The target was a GNAT family acetyltransferase from Actinomycetota.

Its sequence: MYMSQSELEPRLFVAADIDSALELNNANSPSVGEIDRSQLEFLIEHSLYSFAIGTAQLHAFCITFAPGAPYTSVNYQWFSRKYSDFVYLDRIVVRENMRNQSLGAKLYAAVEQRMLKDRCAPLLTCEVNLKPPNLGSIRFHNRIGFSEVGQQDSKPGLTVSLLAKTIL

The starting nanobody: QVQLQESGGGLVQPGGSLRLSCTASESIYTLDYVGWYRQISGKERELVARIYRIPIDTDYSDSVKGRFTITRDNTKNTVYLQMNSLKRGDTAVYYCNAYRRRVLSESNIWGQGTQVTVSS

Predicted starting complex, target first:
């Protein structure tokens, strides 16, 4: 018997999720940066792991990359210059009316469990907005065990805290 | 899209050893498996050995188990087939093969092949 798929449990992202993920990503603009369908398809196709929560309408999703992906984010590139063996969490998007359900934590747990199972890398990396600050995101990532490993101006008017968590 | 380049084939005496290399044009972190097939003259292409990314595991055909070892080096984007205790029956064209399943596509990729001849 298959394990029951709760609407609130992470599962692998599938092609049928694209339209809902695009809508969800762009509903969270400007904080998550608006993209078109071809840009989202690019991220998904080159991702290492992508997870989703929900059914026909997604509640949340995330996208990660391994080293060597053809991805030009200045933050991904910063980690690529510093580390040879890591997983980069590019984005985690949670629908606004679902934010009190710990879905972000569930997605991080799914990524971490998969990293342990696959033994693919010892380090999970991401960034959070530091200036202007995203205080909720800063507190959340600290609580789940991330530490700052650097800072940079990722674009005019935005400084990020570059974070890492050891997975082992 | 992904290209595979084989090397290391040649002529060897029975009981000898060869190491085949297969270098991928992209990161092998993105390939679900990489492996080797061979085609013995007059026969269909058959699996020799395969190494998986997830879960980390290997497959060997019964005819080579204990004599051949498949390994990978992620830093060189290369998969190796170490062939020991070679027999005349191992004479074949050896093909590198890779498989990638992505959310929106899948690919089954073949190299051009490298000849291995076991002869005295």

Every structure and binding effect here is a computed estimate that would still need confirming by experiment.

## Step 1: V103A

We begin in CDR3 with V103A, numbering residues sequentially along each chain. The starting design had no reliable pose, so the valine had no identifiable partners. The mutation was evaluated for its effect on binding, and the prediction was unfavorable. The variant could not be placed reliably either, leaving no contacts to explain the result. The starting design remained the reference, our best so far.

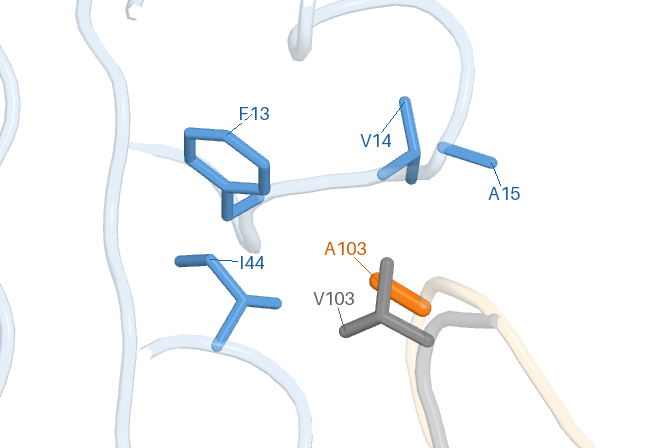
V103A near target F13, V14, A15 and I44, with the old side chain gray, the new one orange and target residues blue. In every panel, a dashed line is a polar contact in that particular model; the text follows the consensus of the predictions, so the two can differ.

## Step 2: Y29R/T30M

Y29R/T30M changed two CDR1 neighbors, also without identifiable partners. What this variant did to predicted binding was improve it greatly, and it became the reference.

Now there was a pose. R29 formed a salt bridge with target D85, lay against A66, P67 and C120, and hydrogen-bonded to the C120 backbone. M30 rested on target H46 and L48. A charge pair beside a nonpolar contact plausibly anchored the loop, although this step could not divide the credit.

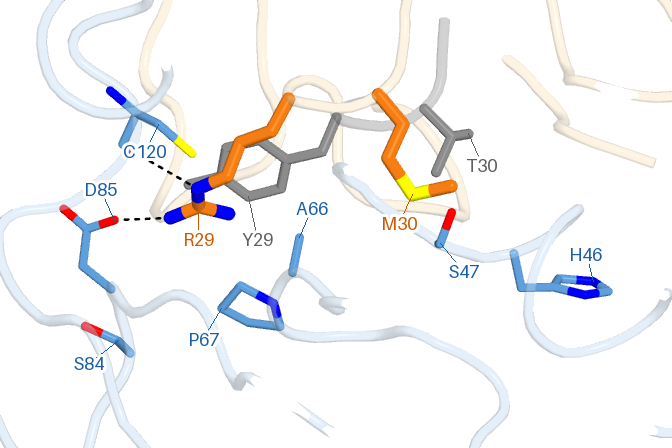
Y29R/T30M with target H46, S47, A66, P67, S84, D85 and C120.

## Step 3: R53S

In CDR2, R53 made a salt bridge with target D118 while sitting near the like charge of target R114. R53S, placed in the reference, shifted predicted binding unfavorably. Serine found no lasting contact, M30 lost target L48, and V103 lost its backbone hydrogen bond to target E45. Apparently the arginine's reach to D118 was worth more than any nearby repulsion cost.

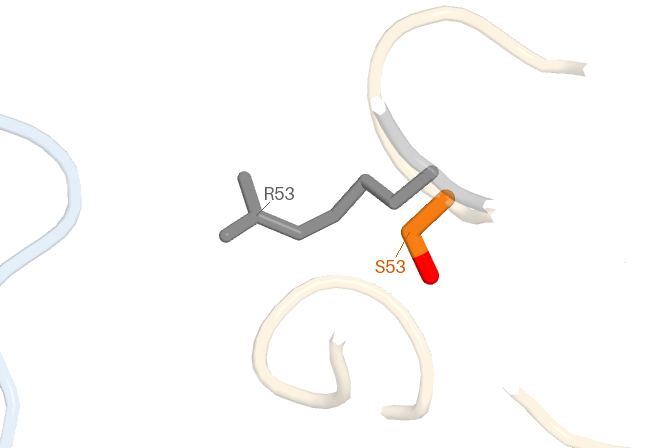
R53S, with the old binder laid onto the new pose and no target residue close enough to draw.

## Step 4: V103N

In the reference, V103 nestled against target V14, A15 and I44, with its backbone bonded to E45. V103N was evaluated, and the computed call was strongly unfavorable. No dependable pose remained. Asparagine is not much larger than valine, so the likely trouble was putting a polar amide on a nonpolar patch.

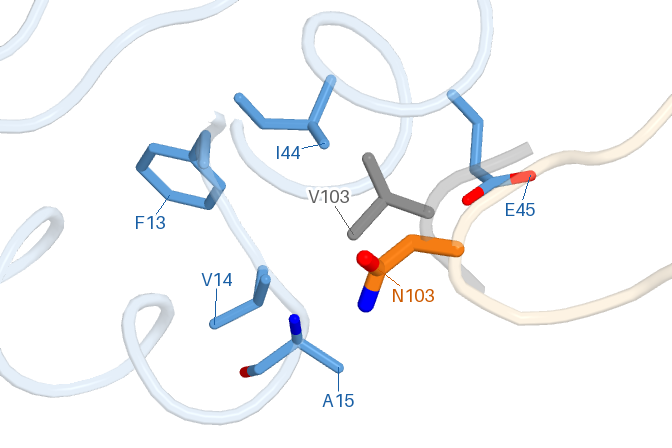
V103N laid onto the earlier design's pose, with target F13, V14, A15, I44 and E45.

## Step 5: S105R

Two residues along, S105 hydrogen-bonded to target E45, and S105R put a positive side chain in its place. Its effect on predicted binding was a sharp reduction. You might have expected a salt bridge, but the binder could no longer be placed with confidence. Perhaps arginine was too long for a spot where a small hydroxyl already reached the glutamate.

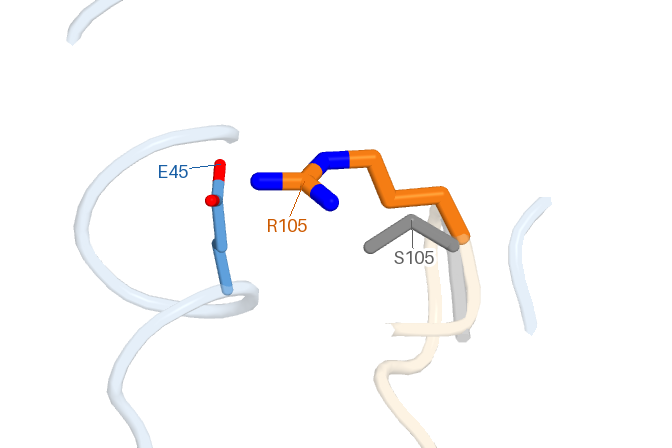
S105R with target E45.

## Step 6: V103P

V103P again replaced the valine that touched target V14, A15 and I44 and bonded to E45. Placed in the reference, it left predicted binding about where it was, and was not carried forward.

Proline kept the contacts with V14 and I44 but lost A15 and the backbone bond, while binder R102 gained hydrogen bonds to target S47. A compact nonpolar ring seemed a fair substitute for valine, with the new bonds possibly offsetting the losses.

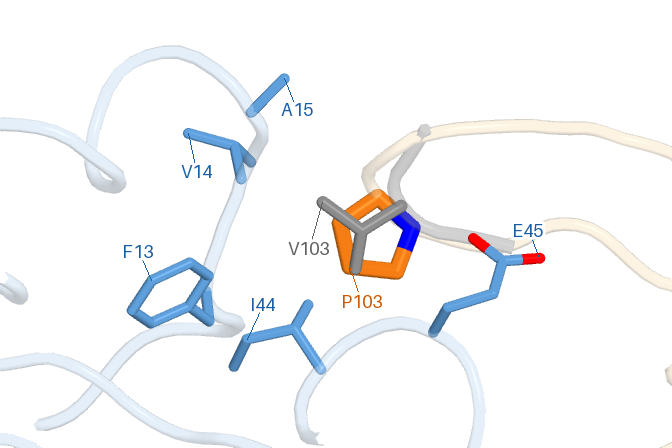
V103P with target F13, V14, A15, I44 and E45.

## Step 7: S105D

S105D swapped the serine bonded to target E45 for an acid. The predicted verdict on binding was strongly unfavorable, and the pose became uncertain. Repulsion between carboxylates is a natural explanation. Since arginine had also failed, though, the position seemed to prefer a small, neutral hydrogen-bonding group to either charge.

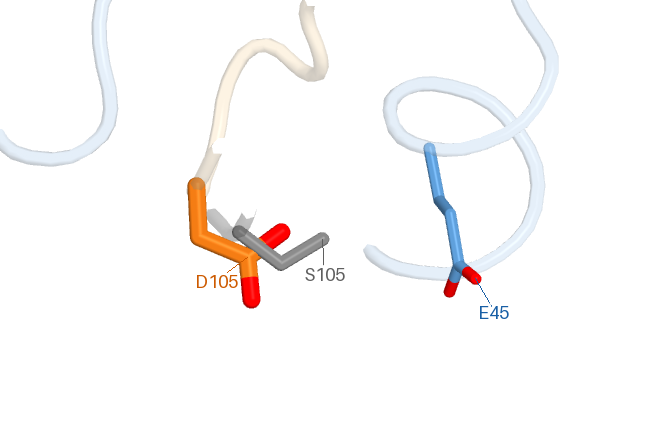
S105D with target E45.

## Step 8: R53H/I54Y

R53H/I54Y replaced both the arginine paired with target D118 and the isoleucine lying against target R114 and D118. What the pair did to modelled binding was reduce it.

H53 had no stable partner, while Y54 reached target L48, D118 and C120. In CDR1, S27 picked up target P67 and G68, but R29 lost its bond to the C120 backbone and M30 lost L48. The gains apparently did not cover the losses, though neither mutation could be blamed alone.

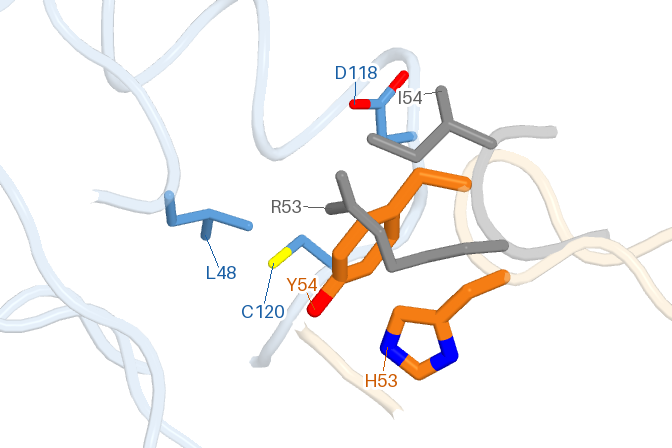
R53H/I54Y with target L48, D118 and C120, the old binder laid onto the new pose.

## Step 9: R29F/R101T

R29 held the salt bridge to target D85 and touched A66, P67 and C120, whereas R101 in CDR3 had no consistent contact. Introducing R29F/R101T moved predicted binding in the unfavorable direction.

Phenylalanine settled against target L48, D118 and C120 without the arginine's polar bonds. T101 found no steady partner, and V103 lost its bond to target E45. Position 29 was the likelier cause, but this step did not isolate it.

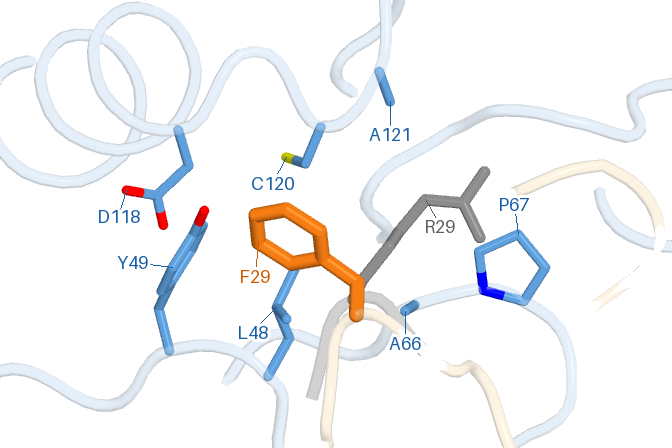
R29F with target L48, Y49, A66, P67, D118, C120 and A121.

## Step 10: P55E

P55, in CDR2, had no persistent contact with the target. P55E was assessed for binding, and the prediction was favorable, making this variant the reference.

E55 made a backbone-to-backbone hydrogen bond with target K117. Elsewhere, S105 added a backbone bond to target E45, and I54 eased away from target D118. No salt bridge appeared for the glutamate, so the benefit may have come from removing proline, which restricts the backbone and lacks an amide hydrogen.

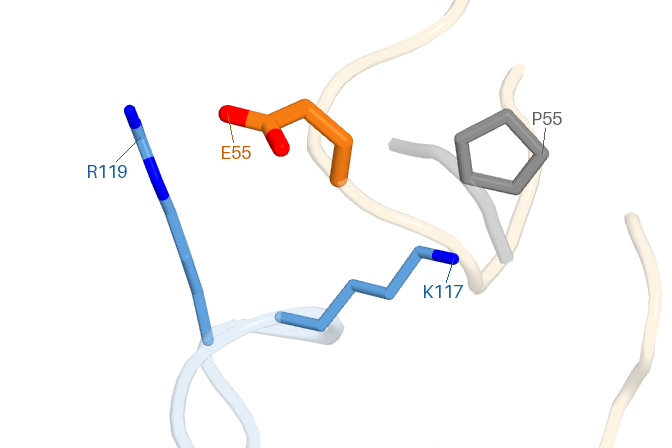
P55E with target K117 and R119, the old binder laid onto the new pose.

## Step 11: M30S

In this reference, M30 lay against target S47 and L48. What M30S did to predicted binding was weaken it. Serine only grazed L48, and in CDR3 both R100 and V103 lost hydrogen bonds to target E45. Methionine's long, nonpolar side chain probably filled space that serine could not, and may have helped keep CDR3 seated too.

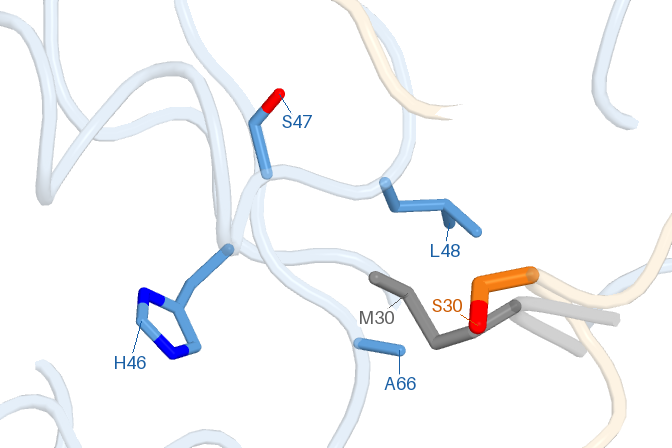
M30S with target H46, S47, L48 and A66.

## Step 12: R29Y/M30S

R29Y/M30S combined that serine with the original tyrosine, replacing the methionine on target S47 and L48 and the arginine bonded to target D85 and C120. Placed in the reference, the pair shifted computed binding very unfavorably, and no trustworthy pose emerged. M30S alone had kept a pose, so the further damage pointed to the loss of R29.

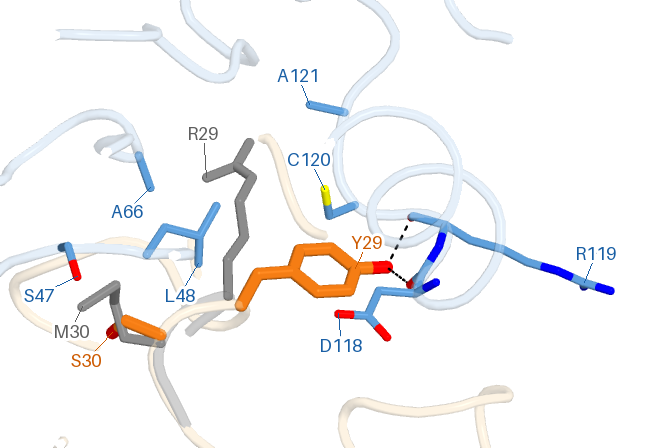
R29Y/M30S with target S47, L48, A66, D118, R119, C120 and A121.

## Step 13: V103A

V103A came up again, now with the valine seated on target V14, A15 and I44 and its backbone bonded to E45. The call on predicted binding was strongly unfavorable.

The binder adopted a different pose, with A103 touching target S47 and S50 and bonding backbone to backbone with S47. A lone methyl group was presumably too little to hold the patch that valine and proline had occupied.

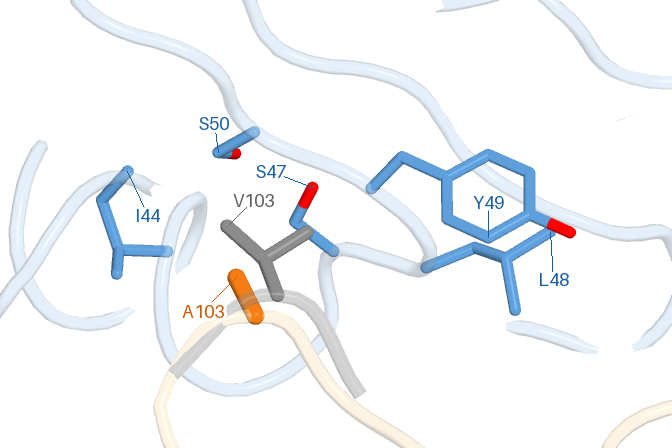
V103A with target I44, S47, L48, Y49 and S50, the old binder laid onto the new pose.

## Step 14: R102Y

Next door, R102 leaned on target E45. The effect of R102Y on modelled binding, relative to the reference, was to lower it. Tyrosine still touched E45, and binder R100 even gained a hydrogen bond to the backbone of target S47, so the contacts did not explain the result. Losing a positive charge near the glutamate is one possibility.

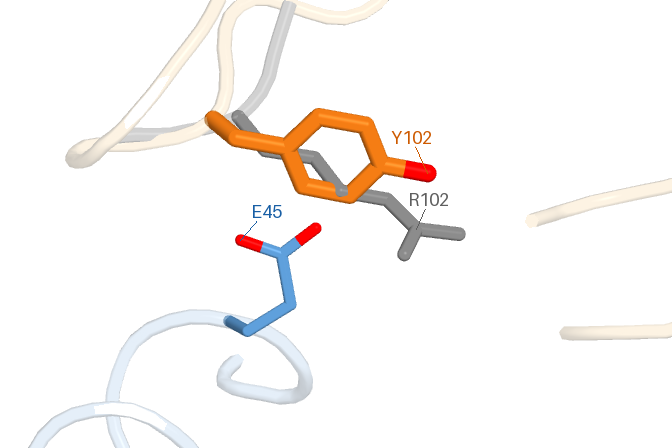
R102Y with target E45.

## Step 15: I54A

Back in CDR2, I54 by now only brushed target D118. I54A, placed in the reference, shifted predicted binding favorably and was carried forward.

Alanine made only glancing contact with target K117 and D118. Binder N74 lost a hydrogen bond to the backbone of target R119, and S105 lost its backbone bond to target E45. These contacts did not account for the gain, though shedding underused bulk may have let the loop sit more comfortably.

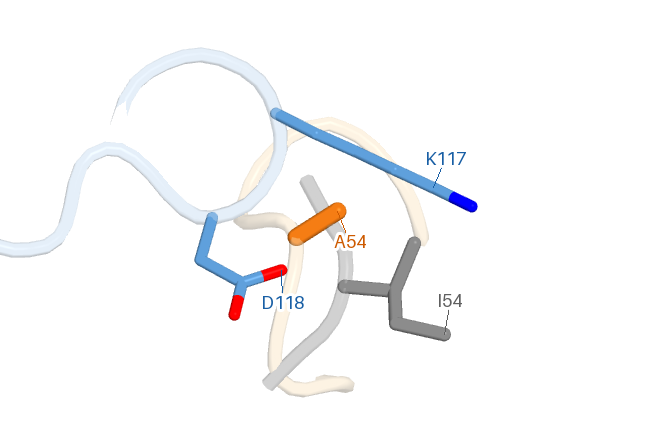
I54A with target K117 and D118.

## Step 16: R29F

R29F, this time alone, replaced the arginine that paired with target D85, touched P67 and C120, and bonded to the C120 backbone. It was evaluated for binding, and the prediction was strongly unfavorable.

Phenylalanine spread across target L48, A66, P67, C120 and A121, but could make neither polar bond. In the binder's framework, N74 lost its bond to target C120 and T75 lost target D85. Broader nonpolar contact evidently could not replace the arginine's specific interactions.

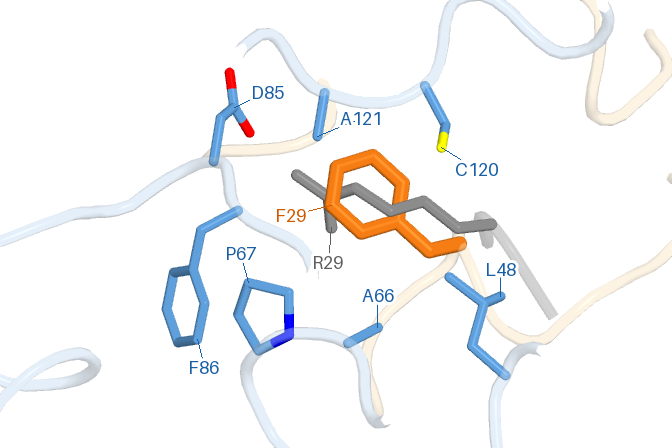
R29F with target L48, A66, P67, D85, F86, C120 and A121.

## What the predictions favored

The best design carried Y29R/T30M/I54A/P55E, had a confidently modelled interface, and was predicted to bind far better than the start.

Its sequence: QVQLQESGGGLVQPGGSLRLSCTASESIRMLDYVGWYRQISGKERELVARIYRAEIDTDYSDSVKGRFTITRDNTKNTVYLQMNSLKRGDTAVYYCNAYRRRVLSESNIWGQGTQVTVSS

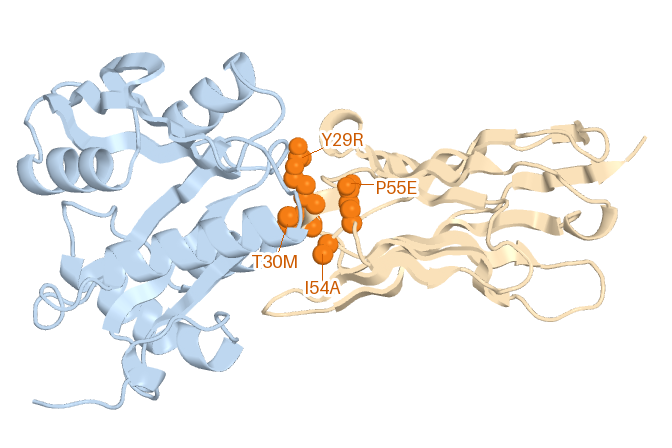
The whole final complex, with the target pale blue, the binder pale orange and the side chains that differ from the start as orange spheres.

So what did this target want? In CDR1, the predictions favored arginine at 29, engaging target D85 and the C120 backbone, beside a long nonpolar residue such as methionine at 30, covering target H46 and L48. Framework N74 and T75 touched the same region as the arginine.

In CDR3, they favored a compact nonpolar side chain at 103, valine or about equally proline, on the target patch formed by F13, V14, A15 and I44. Around target E45, they preferred a small, neutral serine at 105 and arginine at 102. Binder R100 and L104 also contacted E45, but were never varied.

In CDR2, they favored arginine at 53 near target D118, a small residue at 54, and glutamate over proline at 55, possibly for the sake of the backbone.

The changes to avoid, by these predictions, were an aromatic ring at 29 or 102, serine at 30 or 53, a polar or undersized residue at 103, and a charge of either sign at 105.